The target is a SET domain-containing protein from Planctomycetota, possibly a single domain of a longer chain. The site includes a helical region around its tryptophan and nearby acidic residues, several loops, and a strand near the C-terminus.

Target sequence: MAHSQSEYLEVRYTKDKGRGVFARQLIPAGTVFERVPLIVVTWDKIDESELAHYAYAWTEKKAVIALGYGSLYNHSFKPNAYYEDGGRQTKSFTAIRDIQPGEEVTINYNGDPKDKTNDLGFDVVE

Starting binder, a 63-residue minibinder: MKKRYTVSFTVNGVKLTFTYKTSSEEAARKIEELADKFDGQPYKGPEAARLLFMYMVRKIVAQ

Here is the predicted structure of the unmutated complex.
Amino acid sequence: MAHSQSEYLEVRYTKDKGRGVFARQLIPAGTVFERVPLIVVTWDKIDESELAHYAYAWTEKKAVIALGYGSLYNHSFKPNAYYEDGGRQTKSFTAIRDIQPGEEVTINYNGDPKDKTNDLGFDVVE
Amino acid sequence: MKKRYTVSFTVNGVKLTFTYKTSSEEAARKIEELADKFDGQPYKGPEAARLLFMYMVRKIVAQ
Repeated sequence: MAHSQSEYLEVRYTKDKGRGVFARQLIPAGTVFERVPLIVVTWDKIDESELAHYAYAWTEKKAVIALGYGSLYNHSFKPNAYYEDGGRQTKSFTAIRDIQPGEEVTINYNGDPKDKTNDLGFDVVE
Repeated sequence: MKKRYTVSFTVNGVKLTFTYKTSSEEAARKIEELADKFDGQPYKGPEAARLLFMYMVRKIVAQ
């Protein structure tokens, strides 16, 4: 069976956040270096599971787990990459700047790589 | 009859604060315990943690 691995990426353990995704060669700015399928799941199916820690928000009732390395990237408020929904339940990951070999690839899970909001309030409406 | 409550926790350096209403002091205690369980956990994204927490609060309040 043929497998297609990313030539750009490898998974390593980090000091504080468990595993992370790292560049194993230069990833030029603007490169779409990973495109992955998603598994869509309702929150009630993962609310008691460690899997919820790896989820992206999708709707108020549904979460997604990104395959490939898509749910393994760590968060940063100064990310070097960003993600977009690619249709047909995919996400793509694009370098914001050149990412050097050995650098950790990070995204901002708030969606917008420039969003540095760190104190949010919400009303829970029934 | 219903009282207003506020709870907070932090994930990935983002403080999330939630306001909800319930007439049940037991529900309020459960929600405080839930927030403690979320606090500092290795959620990849604060938006996902937010939506999950809100879902679970609604579930508790609806009991």

All structures and shifts in binding described here come from computation, and no experiment has checked them. Every mutation is in the binder, and each mutant is compared with the parent, the best design so far.

What does p.Glu47Ala do in the binder's second helix?

Result: Predicted affinity decreases sharply. Glu47 rests against target Ala57, whereas the alanine mutant cannot be placed reliably on the target. The longer side chain may help seat the helix, though this contact hardly explains so large a loss.

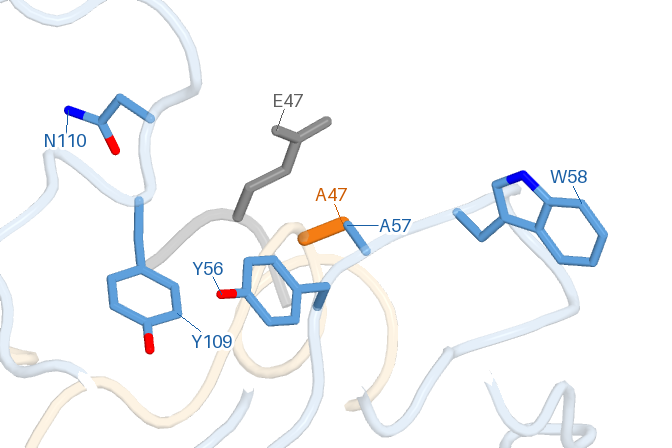
p.Glu47Ala, laid onto the parent's pose near target Tyr56, Ala57 and Trp58, with the old side chain gray, the new one orange and target residues blue. The close-ups each come from a single predicted structure, whose polar contacts are dashed; the text counts only contacts that most of the models share.

How does the loop mutation p.Pro42Ser fare?

Result: Predicted affinity is essentially unchanged. Pro42 leans on target His53, and serine forms a backbone hydrogen bond to that residue instead, apparently an even trade. The parent stays.

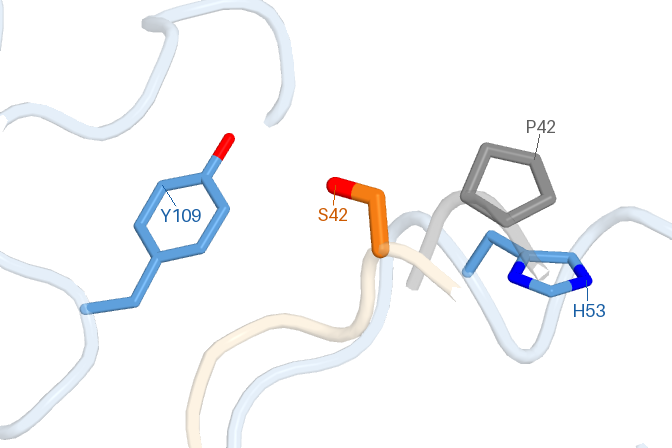
p.Pro42Ser with target His53 and Tyr109.

What happens with p.Asn12Leu, in another loop?

Result: Predicted affinity increases. Asn12 touches only target His75, while leucine also reaches Tyr109 and Asn110 and makes a backbone hydrogen bond to the latter. A nonpolar side chain plausibly suits these rings, even though binder Lys2 loses its salt bridge to target Glu126. This mutant becomes the parent.

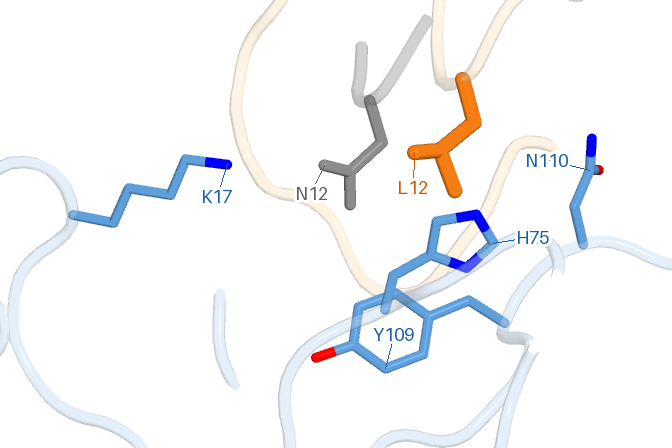
p.Asn12Leu with target His75, Tyr109 and Asn110.

What is the effect of p.Pro46Thr in the second helix?

Result: There is no clear shift in predicted affinity. Pro46 lies against target Asn110, and threonine hydrogen-bonds to it through backbone and side chain. Binder Lys44 also gains a bond to the backbone of target His53. These bonds may only repay the cost of shedding water, and the mutation is set aside.

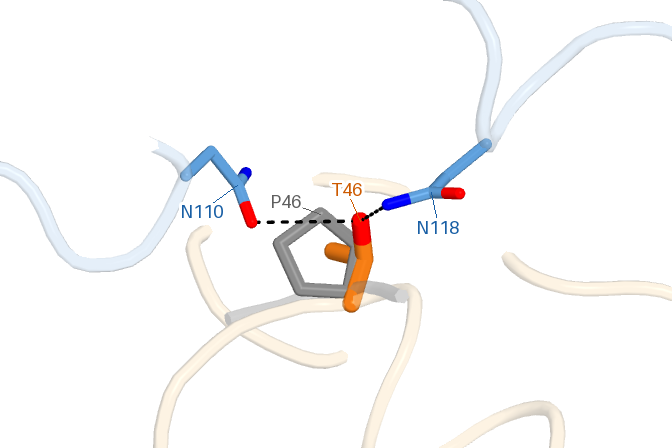
p.Pro46Thr with target Asn110 and Asn118.

What about p.Pro46Thr/p.Tyr55His, both in that helix?

Result: The pair increases predicted affinity. Thr46 again bonds to target Asn110. His55 keeps the tyrosine's contacts with target Trp43, Asp44 and Asp47 and adds a hydrogen bond to Asp47, while binder Lys59 gains a salt bridge to Asp44. Since Thr46 alone was neutral, the smaller polar ring probably drives the gain, although the two could cooperate. Both are carried forward.

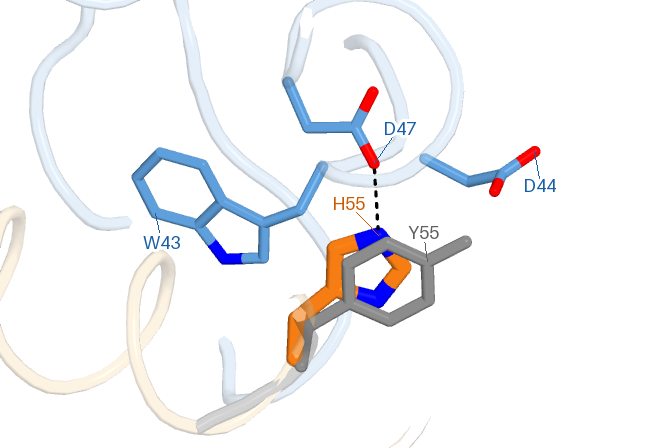
p.Tyr55His with target Trp43, Asp44 and Asp47.

How does p.Leu52Ile/p.Met54Arg, also in the second helix, compare?

Result: Predicted affinity decreases. Ile52 retains the leucine's contacts with target Trp43 and Asp47 and adds Ala52. Met54 only grazes target Asp123 and Val124, whereas arginine forms salt bridges with Glu60 and Asp123. However, binder His55 loses hold of target Asp44 and Asp47, which may outweigh these gains. This mutant alone cannot show which mutation is responsible.

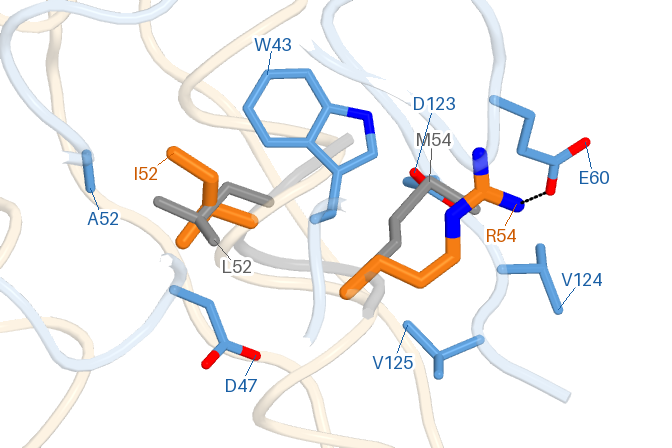
p.Leu52Ile/p.Met54Arg with target Trp43, Asp47, Glu60 and Asp123.

What follows from p.Lys44Leu, in the loop before that helix?

Result: A decrease in affinity is predicted. Lys44 extends among target Tyr54, Ala55, Tyr56 and Tyr109, hydrogen-bonding to Tyr109 and the backbones of His53 and Ser71. Leucine touches only His53. This pocket seems to need a long side chain with a hydrogen-bond donor at its tip.

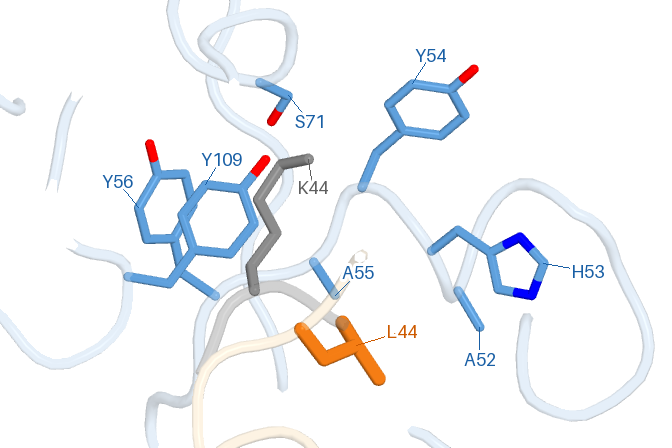
p.Lys44Leu with target His53, Tyr54, Tyr56, Ser71 and Tyr109.

And p.Lys59Leu, near the end of the second helix?

Result: Predicted affinity decreases. Lys59 forms salt bridges with target Asp44 and Asp47, but leucine merely brushes Asp47. Removing a positive charge beside this acidic patch is the likely cost.

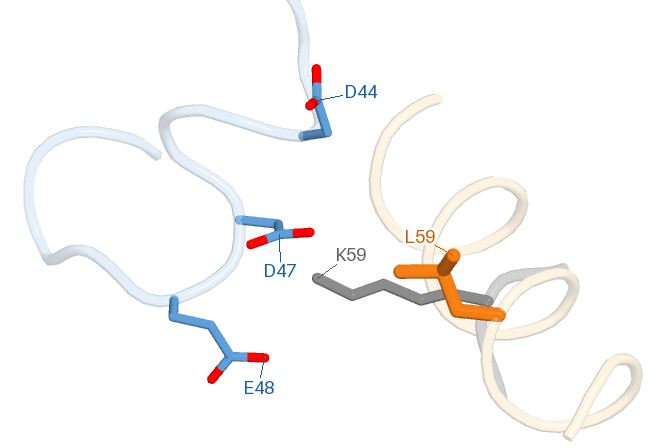
p.Lys59Leu with target Asp44, Asp47 and Glu48.

What does p.Leu51Val do midway along the helix?

Result: This mutant shows decreased predicted affinity. Both leucine and valine touch target Trp43 and Glu60, so the contacts alone do not explain it. Valine is shorter and less suited to helices, and may fill the space less well.

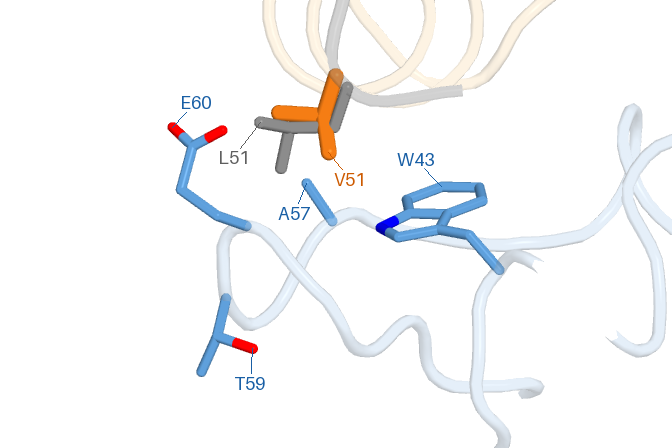
p.Leu51Val with target Trp43, Ala57, Thr59 and Glu60.

How does the binder respond to the loop mutation p.Tyr43Trp?

Result: Predicted affinity holds about level. Tryptophan lies against target Ala52 and His53 as tyrosine does, while binder Lys44 loses its bond to the His53 backbone. The larger ring appears to fit without adding anything, so the parent stays.

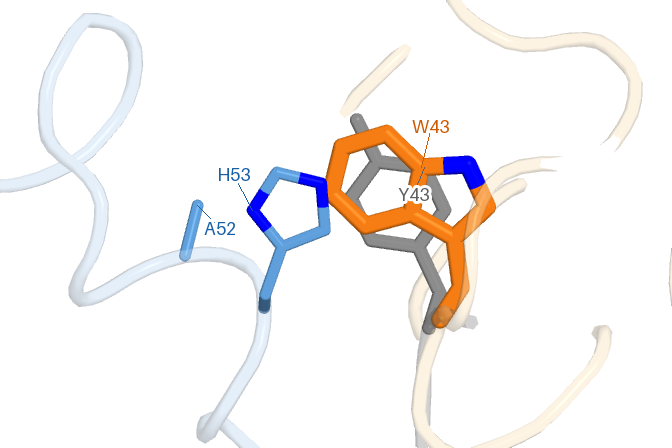
p.Tyr43Trp with target Ala52 and His53.

What is the outcome of p.Ala48Ile/p.Arg58Ser in the second helix?

Result: Together they decrease predicted affinity. Ile48 presses against target Trp43, Ala55 and Ala57, which alanine only skims. Ser58 gives up the arginine's salt bridge to target Glu60 and just grazes Val125. Lost charge pairing or crowding by isoleucine could be responsible, and the two are not separated here.

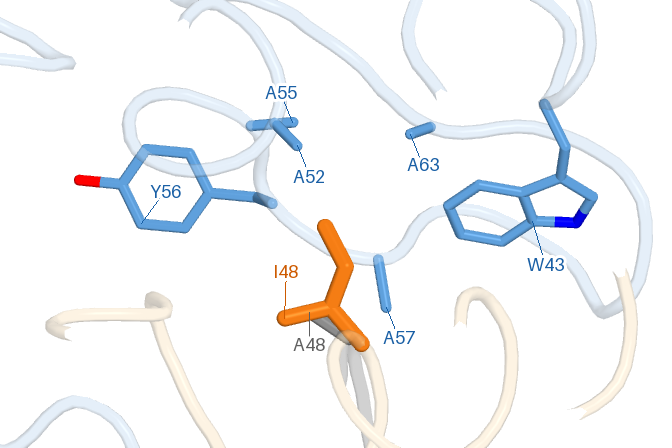
p.Ala48Ile with target Trp43, Ala55 and Ala57.

What happens with p.Phe18Tyr in the binder's second strand?

Result: Predicted affinity decreases. Phe18 has no persistent target contact in this parent, while tyrosine touches target Phe122, and binder Lys44 loses its bond to target His53. The cause is unclear, though the added hydroxyl may sit poorly in nonpolar surroundings.

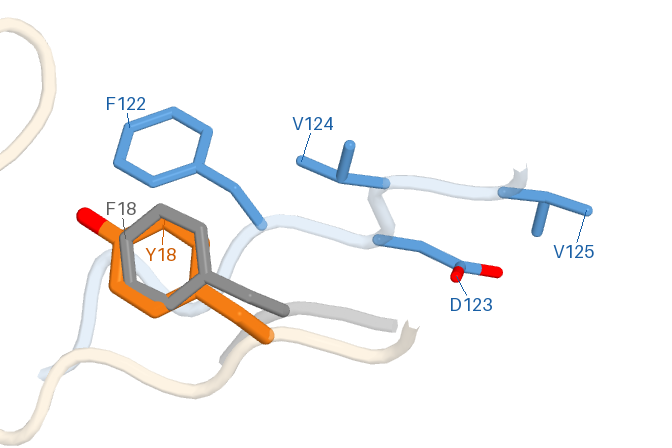
p.Phe18Tyr with target Phe122, Asp123, Val124 and Val125.

How does the helix pair p.Leu51Gln/p.Met54Ile fare?

Result: The prediction is for decreased affinity. Gln51 keeps the leucine's neighbours and hydrogen-bonds to target Trp43 and the Thr59 backbone. Ile54 loses the methionine's faint contacts, and binder Lys59 loses its bridge to target Asp44. A preference for leucine at 51 would fit the valine mutant too, but Ile54 may contribute.

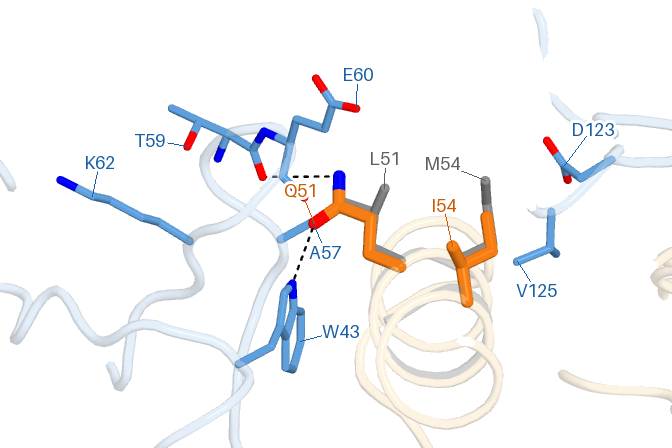
p.Leu51Gln/p.Met54Ile with target Trp43, Thr59, Glu60 and Asp123.

What about p.Tyr43Ile/p.Val57Ala, in the loop and second helix respectively?

Result: Predicted affinity decreases steeply. Ile43 abandons the tyrosine's contacts with target Ala52 and His53 and only brushes Tyr109. Neither valine nor alanine at 57 touches the target consistently. Losing the ring may unseat the loop, or the smaller Ala57 may loosen the binder's own core.

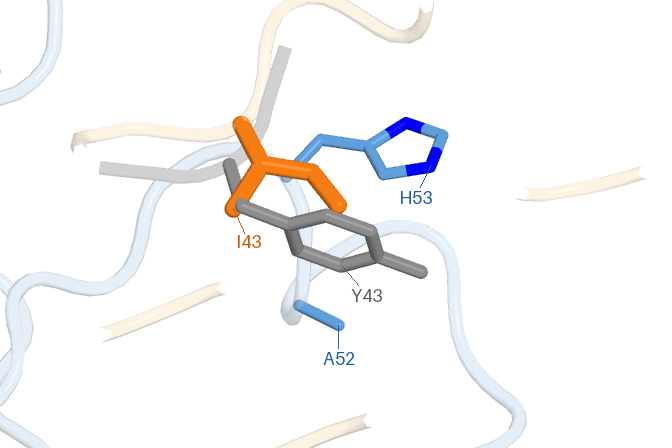
p.Tyr43Ile with target Ala52 and His53.

What does p.Thr46Val change in the second helix?

Result: Predicted affinity hardly moves. Valine keeps the contact and backbone hydrogen bond with target Asn110, losing the side-chain bond. The hydroxyl therefore seems dispensable, though the parent retains threonine.

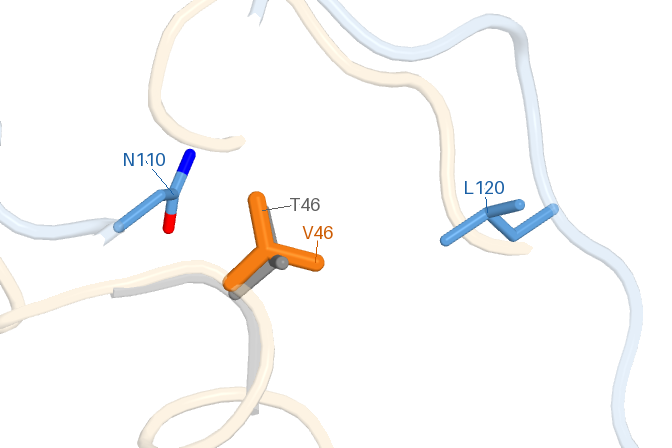
p.Thr46Val with target Asn110 and Leu120.

What is the effect of p.Tyr43Phe in the loop?

Result: Affinity is predicted to stay about the same. Phenylalanine still meets target His53, though no longer Ala52. Taken with the tryptophan mutant, this suggests that various aromatic rings serve here. Tyrosine remains in the parent.

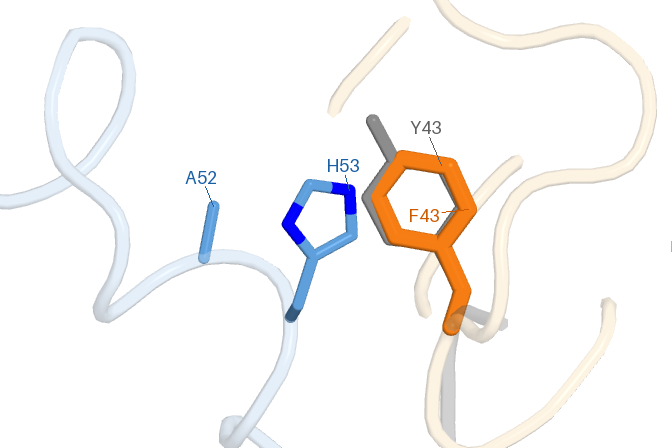
p.Tyr43Phe with target Ala52 and His53.

How does p.Leu52Ile behave on its own?

Result: It decreases predicted affinity. Isoleucine again adds target Ala52 to the leucine's contacts with Trp43 and Asp47. Yet binder His55 loses its hydrogen bond to target Asp47, as in the earlier pair, and binder Lys59 loses its bridge to target Asp44. Branching close to the backbone may disturb how the helix meets the acidic patch.

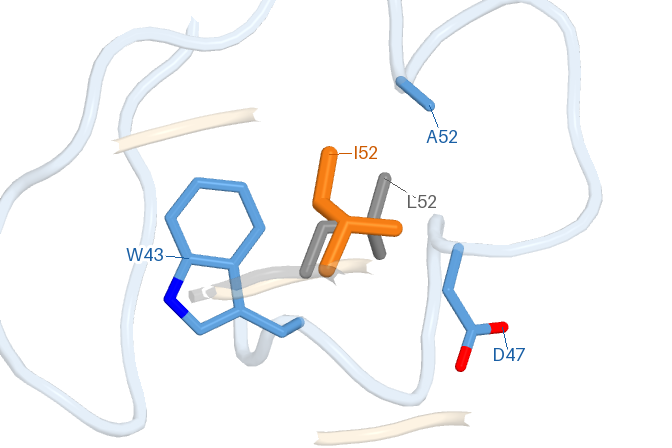
p.Leu52Ile with target Trp43, Asp47 and Ala52.

What follows from p.Arg50His in the same helix?

Result: Predicted affinity decreases. Neither residue holds a lasting target contact in these models, so the contacts offer no explanation. Arginine's positive charge may favor the acidic surroundings from a distance.

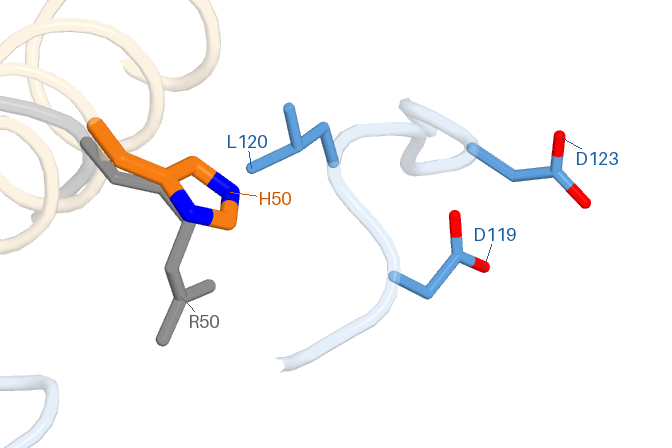
p.Arg50His with target Asp119, Leu120 and Asp123.

What does p.Pro42Ser do in the present parent?

Result: This time predicted affinity increases. Pro42 rests on target His53, whereas serine now meets Tyr109. Binder Tyr43 loses contact with target Ala52, and binder Lys44 its bond to target His53. The contacts do not clearly account for the gain, but a more flexible loop may settle better once Leu12, Thr46 and His55 are present. The mutation is kept.

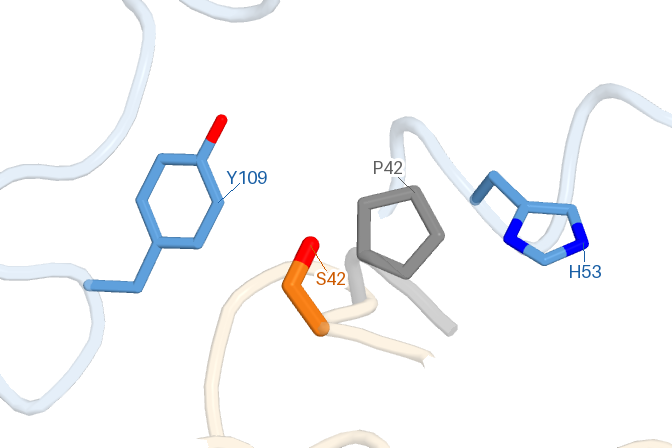
p.Pro42Ser with target His53 and Tyr109.

The best design overall carries p.Asn12Leu/p.Pro42Ser/p.Pro46Thr/p.Tyr55His. Its predicted affinity is far above that of the starting binder, and its interface is modelled with confidence.

Final sequence: MKKRYTVSFTVLGVKLTFTYKTSSEEAARKIEELADKFDGQSYKGTEAARLLFMHMVRKIVAQ

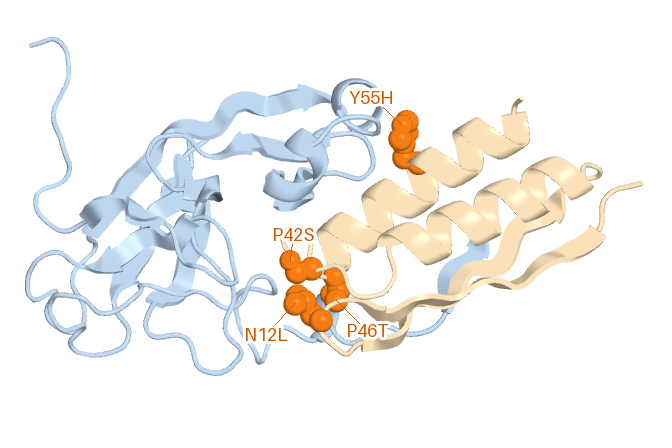
The final complex, with the target pale blue, the binder pale orange and the side chains that differ from the start as orange spheres.

For this target, the predictions favor a binder helix that meets the acidic patch with polar and positive side chains: His55 bonding to target Asp47, and Lys59 pairing with target Asp44, Asp47 and Glu48. In the final model, binder Arg50 and Arg58 also pair with target Asp123 and Glu60. Leucines at binder positions 51 and 52 cover target Trp43, and binder Glu47 is best retained beside target Ala57.

In the binder's loops, the predictions favor Lys44 reaching among the target's tyrosines, an aromatic ring at 43 against target His53, Leu12 by target His75 and Phe77, and, in this background, Ser42. Binder position 46 accepts threonine or valine beside target Asn110. The binder's second strand pairs through the backbones of Thr17 and Thr19 with target Asp123 and Val125, with phenylalanine preferred to tyrosine at 18.

The predictions argue against trimming binder Glu47 to alanine, replacing Lys44 or Lys59 with leucine, swapping Arg50 for histidine, or placing β-branched residues at 51 and 52. Added contacts are of doubtful value when they come at the expense of those with the target's acidic patch.